# Tuning a nanobody against elongation factor Ts

The target, elongation factor Ts from the Patescibacteria group: MSALEQIKKLREQTGAGIVEVKKALDEAGGDEEKAIEILRKNGANKALKKADRDASEGIIGTYVHSNQKIGAMVKVLCETDFVAMNEDFQAFATDIAMHITAAQPQCLRPEDVDAELVAKEREIWEEQLKNEGKPAEIMDKIMEGKEAKFRSEIALLSQPFVKDPEKTVEDLLNEAIGKIGEKIEIGEFARFSF

The starting nanobody: QVQLVESGGGLVQAGDSLRLSCAASGRIFGYYYMGWFRQALGKEREFVAVIDWFGDNTYYTDSVKGRFTISRDNAKNTVYLQMNSLKPEDTAVYYCARGWGFDVEAGLAPGGYNYWGQGTQVTVSS

Modelled complex:
């Protein structure tokens, strides 16, 4: 793959500008996977710098699947009315609604997962591990790992994005913040299904 | 957490049929597509079949069309691969996989999947 094709590929995958991509590739010694990690870390850092801004504008993103039996809506916040009317912002909101429709997240973040739901899952895992004969000494560590994975699987921001499972929804959010230049937040969402 | 367990593999003769099952355990949220892949000795894992959540869209690799049928029973959290008219070249370890979303075409490649089973051996003698 030529250097130009490599740059084009990474721009499409990460939403970063040409200069950023060239710099990340240089830092990575041409390693695409490492360059993607650099670019996503930079995007996350940019999003953190905007975290304290006031994001009181926005739209309701919507999606109804073509079978008309499942759908979702989601509040997506930004700073200004101009961004709320922006086509890229509206496409982002639609993508989040479509993802929610498919993946059925239970909450926004892993730490937001209902404690009662986690407790029920832990009881099942403990019984399974005891039946497998796992030593009590490693049980806590195994359970810690299972809980972390469970929380990440059902929280929106940590889910693999349904249109591109190599990135999380949070990666997509950080890319949108970087491209648009405003704080963007995902708020309340609702999902219906037959 | 989701675990996928394949069963139904074995040793059979050419022309025979087998039905593979893949049971999913754990709490399951969302709509997902399910796929079957296979890996013959010394070869890369290859796509066999995929089915969406609703069962409306299925895809098969060319070498199995008309012989293999993928199906699912969402009430049992189980996906099946009915394999008819088996040939020696169907010999492989068969893997069940689960991926997010509505676009089953993403399921034509291993990268479209988040969970994989351990595999079940199918051996077809001539």
């Amino acid at each position: 793959m030529s250097a130009l094709e490599q740059i084009k590929k990474l721009r499409e995958q990460t939403g970063a500008g040409i200069v950023e991509v060239k710099k990340a590739l240089d830092e990575a010694g041409g390693d695409e996977e490492k360059a993607i990690e650099i670019l996503r870390k930079n995007g996350a850092n940019k999003a953190l710098k905007k975290a304290d801004r006031d994001a009181s504008e926005g739209i309701i993103g919507t999606y109804v699947h073509s079978n008309q039996k499942i759908g979702a809506m989601v509040k997506v916040l930004c700073e200004t009315d101009f961004v709320a009317m922006n086509e890229d912002f509206q496409a982002f909101a639609t993508d989040i609604a479509m993802h929610i429709t498919a993946a059925q997240p239970q909450c926004l973040r892993p730490e937001d997962v209902d404690a009662e739901l986690v407790a029920k899952e832990r009881e099942i895992w403990e019984e399974q591990l005891k039946n497998e004969g796992k030593p009590a000494e490693i049980m806590d560590k195994i359970m810690e790992g299972k809980e972390a994975k469970f929380r990440s699987e059902i929280a929106l921001l940590s889910q693999p994005f349904v249109k591109d499972p190599e990135k999380t929804v949070e990666d997509l959010l950080n890319e949108a913040i970087g491209k648009i230049g405003e704080k963007i937040e995902i708020g309340e969402f609702a999902r219906f299904s037959f | 957490q989701v675990q996928l367990v394949e069963s139904g593999g074995g040793l059979v003769q050419a022309g025979d049929s087998l039905r593979l099952s893949c049971a999913a355990s754990g709490r399951i949220f969302g709509y997902y597509y399910m796929g079957w892949f296979r890996q013959a000795l010394g070869k890369e894992r290859e796509f066999v079949a995929v089915i969406d959540w609703f069962g409306d869209n299925t895809y098969y690799t060319d070498s199995v069309k008309g012989r293999f049928t993928i199906s699912r029973d969402n009430a049992k959290n189980t996906v099946y691969l009915q394999m008819n008219s088996l040939k020696p070249e169907d010999t492989a370890v068969y893997y069940c996989a689960r991926g997010w979303g509505f676009d089953v075409e993403a399921g034509l490649a291993p990268g479209g999947y988040n969970y994989w089973g351990q595999g079940t051996q199918v051996t077809v003698s001539s």

The site ran from target His65 and Ile70, across Ala102 and Ala103, to Ile154, Pro160 and Val162, with Glu121 among its charged residues. All three of the binder's CDR loops touched it. Numbering is sequential along each chain and follows no antibody scheme.

Every structure and outcome here came from computation, with nothing measured at the bench. Each candidate was built from, and compared with, the incumbent, the best design up to that point.

## 1. Tyr32→Met

Binder Tyr32, in CDR1, had no consistent contact with the target. With methionine there, predicted affinity rose sharply, and the candidate became the incumbent. Met32 lay against target Ala102 and Ala103, while binder Arg27, Tyr31 and Trp100 also gained contacts. A flexible, nonpolar chain probably fitted over these small alanines better than a rigid ring.

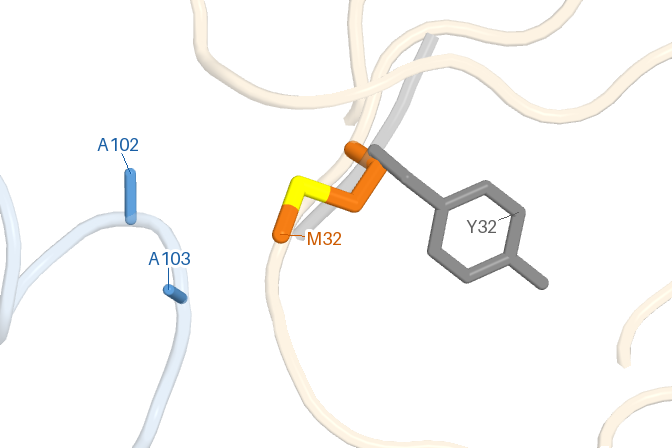
Tyr32→Met, with the old side chain in gray, the new one in orange, and target Ala102 and Ala103 in blue. Here and below, any dashes link polar atoms that lie close in one sampled model; the text follows the consensus of the predictions, so the two can differ.

## 2. Tyr31→Asn

Binder Tyr31 touched target Ile70, Arg191 and Ser193, hydrogen-bonding to Ser193 and, backbone to backbone, to Ala102. The modelled interaction got much weaker with asparagine. Asn31 only grazed Ala102, suggesting that the ring helped seat CDR1 in this version of the binder.

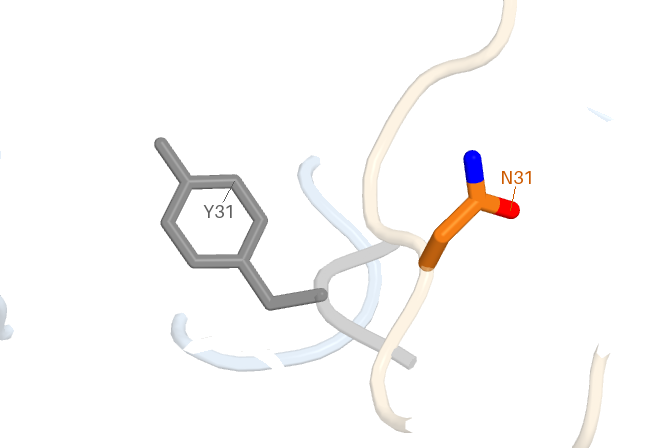
Tyr31→Asn, with the earlier binder overlaid on the new pose.

## 3. Trp100→Thr

In CDR3, Trp100 covered target Ala103, Gln159, Pro160, Val162 and Pro165 and hydrogen-bonded to the Pro160 backbone. The swap was predicted to weaken binding greatly. Thr100 kept only Pro165, and binder Phe54 lost target His65. Threonine was presumably too short to span this largely nonpolar surface or replace the indole's hydrogen bond.

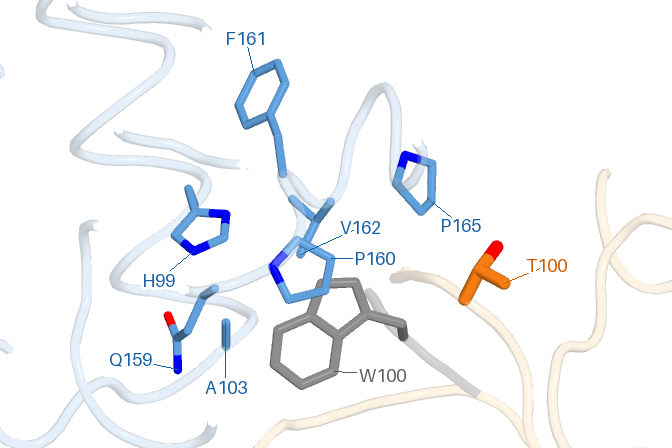
Trp100→Thr beside target Ala103, Pro160, Val162 and Pro165.

## 4. Phe29→Asn

The ring of binder Phe29 rested on target Gln104, Gln106 and Ile154. Predicted affinity fell steeply with asparagine. The complex could not be modelled reliably, though a small amide seemed a poor substitute for the ring's broad packing face.

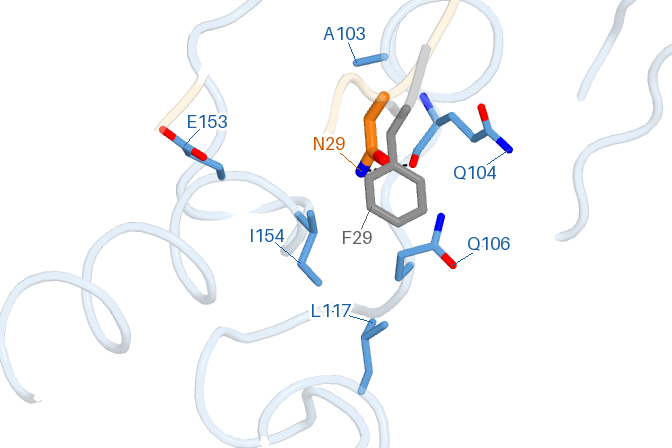
Phe29→Asn near target Gln104, Gln106 and Ile154.

## 5. Phe102→Val

Phe102, in CDR3, contacted target Tyr63, His65, Ile70, Thr101 and Ala102. The valine candidate outperformed the incumbent in silico and replaced it. Val102 met target Met98 and Val162 instead, forming a backbone hydrogen bond with the latter. Binder Trp53 gained target His65 and Thr101, and binder Met32 reached Val162. Removing the bulky ring may have let Trp53 move in while CDR3 settled alongside.

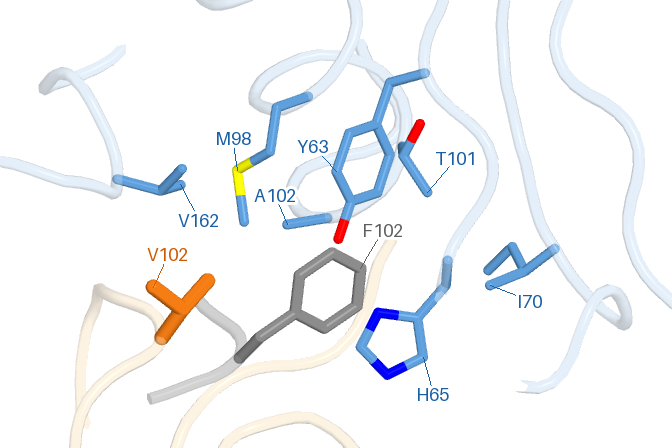
Phe102→Val among target His65, Met98, Thr101 and Val162.

## 6. Phe54→Ser

In CDR2, Phe54 leaned on target His65, Asn67 and Ile70. Serine was predicted to be harmful. Ser54 hydrogen-bonded to His65 but gave up Asn67 and Ile70, and binder Arg27 lost its packing against target Glu121. The new polar bond apparently did not repay the lost nonpolar coverage.

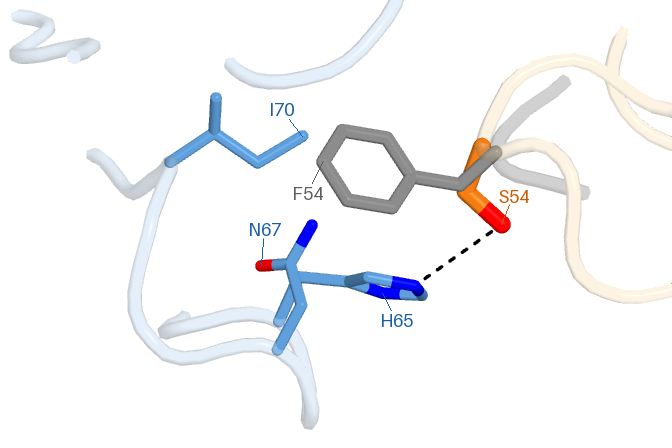
Phe54→Ser with target His65, Asn67 and Ile70.

## 7. Tyr31→Arg

Binder Tyr31 now touched target Ile70 and retained its backbone bond to Ala102. This candidate underperformed in silico. Arg31 kept that bond and added one to the backbone of target Phe194, but left Ile70. Placing a flexible, charged chain here may have cost more than the extra bond returned.

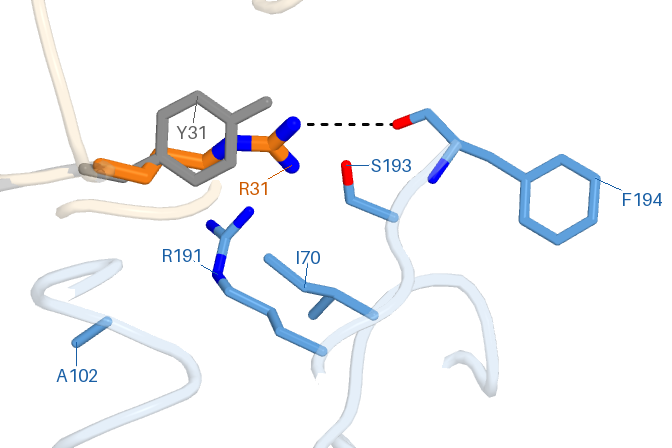
Tyr31→Arg near target Ile70, Ala102, Arg191 and Phe194.

## 8. Phe29→Tyr

This swap added a hydroxyl to the binder ring lying on target Gln104, Gln106 and Ile154. Predicted affinity was essentially unchanged, so the incumbent stayed. Tyr29 held the same partners, suggesting that the ring was what mattered. Binder Arg27 lost target Leu117 and its salt bridge to Glu121 at no evident net cost.

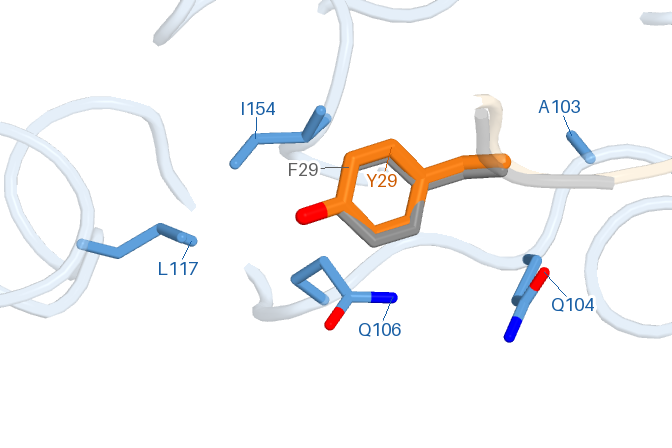
Phe29→Tyr against target Gln104, Gln106 and Ile154.

## 9. Phe29→Tyr, Tyr31→Asn and Phe54→Met

Beforehand, binder Phe29 touched target Gln104, Gln106 and Ile154, Tyr31 engaged target Ile70 and Ala102, and Phe54 covered target His65, Asn67 and Ile70. Together the swaps were predicted to strengthen binding, and all three were carried forward.

Tyr29 kept its partners, Asn31 kept the backbone bond to Ala102, and Met54 held His65 and Ile70. Binder Trp53 also gained target Tyr63. No single swap could be credited. Asn31 had fared badly in candidate 2, so its effect probably depended on the surrounding residues.

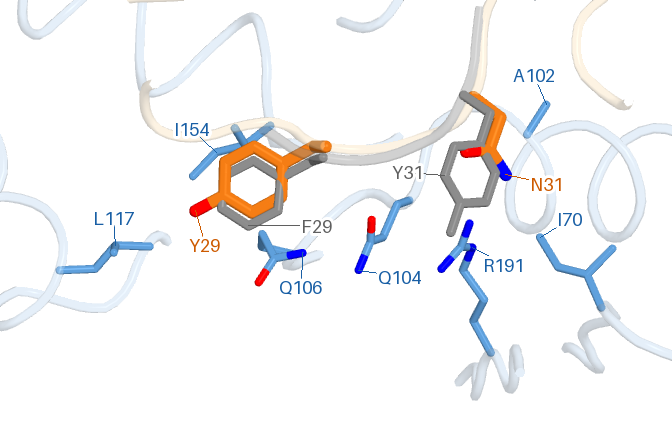
Phe29→Tyr and Tyr31→Asn with target Ile70, Ala102, Gln104 and Ile154.

## 10. Tyr29→Gly

Glycine removed the binder side chain that lay across target Gln104, Gln106 and Ile154. The modelled interaction became far weaker. No dependable pose emerged, but lost ring packing and a floppier CDR1 were both plausible causes.

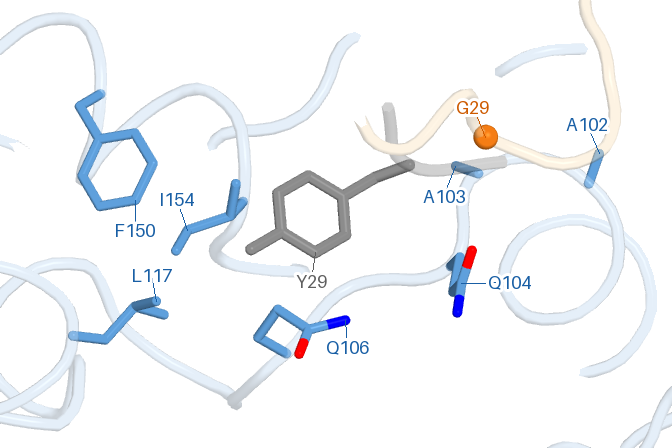
Tyr29→Gly overlaid on the earlier pose, near target Gln104, Gln106 and Ile154.

## 11. Tyr29→Asn, Asp56→Ser and Val102→Ser

In the incumbent, Tyr29 sat on target Gln104, Gln106 and Ile154, Asp56 in CDR2 hydrogen-bonded to target His65, and Val102 touched target Met98 and Val162. The combination was predicted to be very harmful, and the binder's placement became uncertain. Given candidate 4, Asn29 was a likely contributor, although the other swaps were never tested alone.

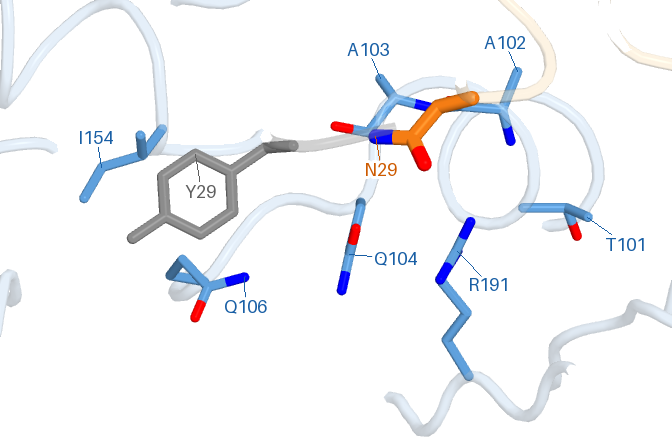
Tyr29→Asn superimposed on the earlier pose, with target Gln104, Gln106 and Ile154.

## 12. Tyr29→Asn, Met54→Gln and Tyr115→Phe

Binder Tyr29 occupied its usual patch, Met54 contacted target His65 and Ile70, and Tyr115 in CDR3 just brushed target Glu153. Predicted affinity dropped a long way. The model was too uncertain to read new contacts from. Losing the ring at 29 was again suspect, but its share could not be separated out.

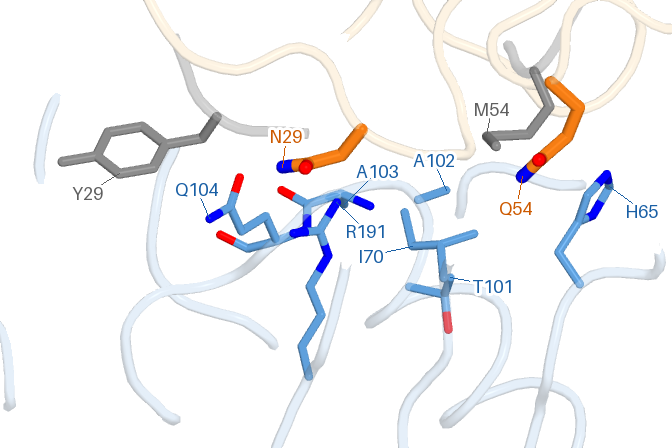
Tyr29→Asn and Met54→Gln placed on the earlier pose, near target His65, Ile70 and Gln104.

## 13. Tyr29→Phe

This reversal took the hydroxyl off the binder ring contacting target Gln104, Gln106 and Ile154. It was predicted to be harmless but no improvement, so Tyr29 stayed. Phe29 made the same contacts, further evidence that either ring would serve.

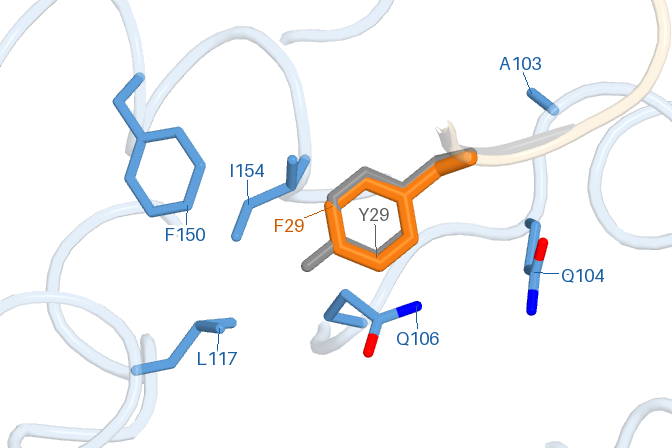
Tyr29→Phe beside target Gln104, Gln106 and Ile154.

## 14. Gly30→Ser

Gly30, in CDR1, hydrogen-bonded through its backbone to target Gln104. The serine candidate underperformed badly in silico and gave no trustworthy pose to explain why. A side chain may have crowded the target or disfavored a backbone shape that glycine adopts easily.

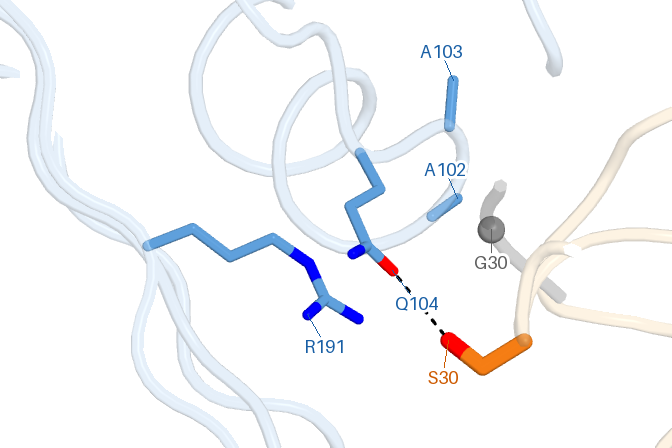
Gly30→Ser near target Ala102, Ala103, Gln104 and Arg191.

## 15. Met32→Lys

Binder Met32 nestled against target Ala103 and Val162. Lysine was predicted to weaken binding severely. Lys32 retained only Ala103, and binder Trp100 lost target Ala103, Val162 and Pro165. Although similar in length to methionine, lysine brought a charge that probably disrupted this shared nonpolar cluster.

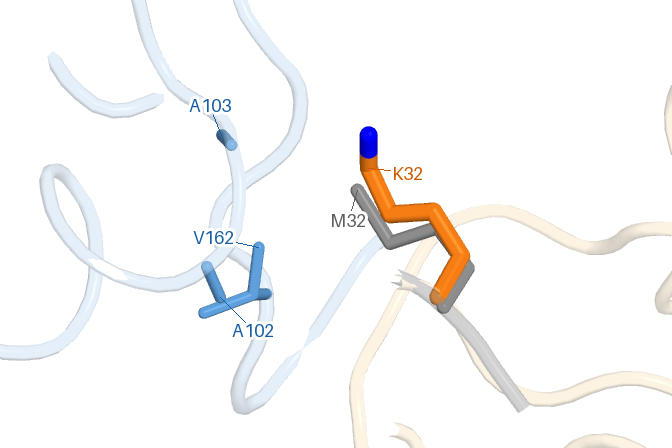
Met32→Lys with target Ala102, Ala103 and Val162.

## 16. Tyr29→Phe, Gly30→Leu and Val102→Ile

Binder Tyr29 covered target Gln104, Gln106 and Ile154, Gly30 bonded to Gln104, and binder Val102 met target Met98 and Val162. With all three swapped, the modelled interaction weakened markedly.

Phe29 lost its packing and took over the backbone bond to Gln104, while Leu30 touched target Ala103 and binder Asn31 found new partners. Ile102 kept valine's neighbors. CDR1 appeared to have shifted, plausibly because of Leu30 given candidates 13 and 14, though that swap was not isolated.

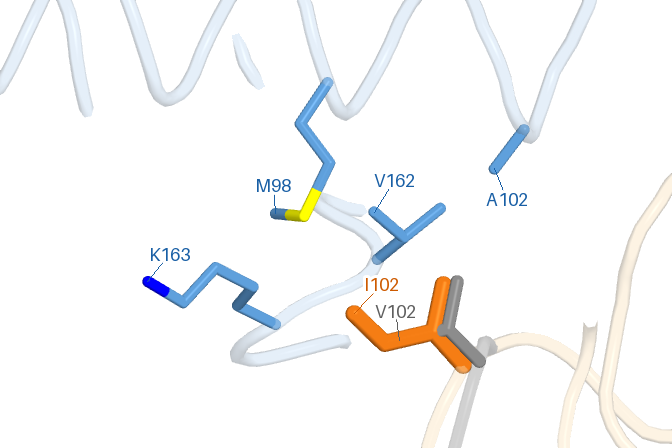
Val102→Ile among target Met98, Ala102, Val162 and Lys163.

## The resulting design and what the target wanted

Candidate 9 was the best overall, with predicted affinity far above the start and a confidently modelled interface. It carried Phe29→Tyr, Tyr31→Asn, Tyr32→Met, Phe54→Met and Phe102→Val.

Its sequence: QVQLVESGGGLVQAGDSLRLSCAASGRIYGNMYMGWFRQALGKEREFVAVIDWMGDNTYYTDSVKGRFTISRDNAKNTVYLQMNSLKPEDTAVYYCARGWGVDVEAGLAPGGYNYWGQGTQVTVSS

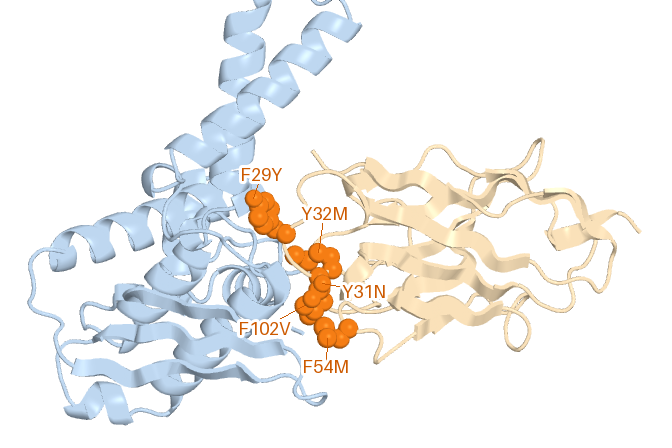
The whole final complex, with the target in pale blue, the binder in pale orange and the changed side chains as orange spheres.

The predictions favored a nonpolar core, with binder Met32 and Trp100 sharing target Ala103 and Val162. Beside it, they preferred valine to phenylalanine at binder position 102, with Trp53 lying against target Tyr63, His65 and Thr101. Binder position 54 did best with a sizeable nonpolar side chain over target His65 and Ile70.

In CDR1, they favored phenylalanine or tyrosine at 29, glycine at 30, and a residue at 31 that preserved the backbone bond to target Ala102, which asparagine managed only in the later setting. They argued against removing the ring at 29, adding a side chain at 30, putting a positive charge at 31 or 32, and shrinking 54 or 100 to a small polar residue.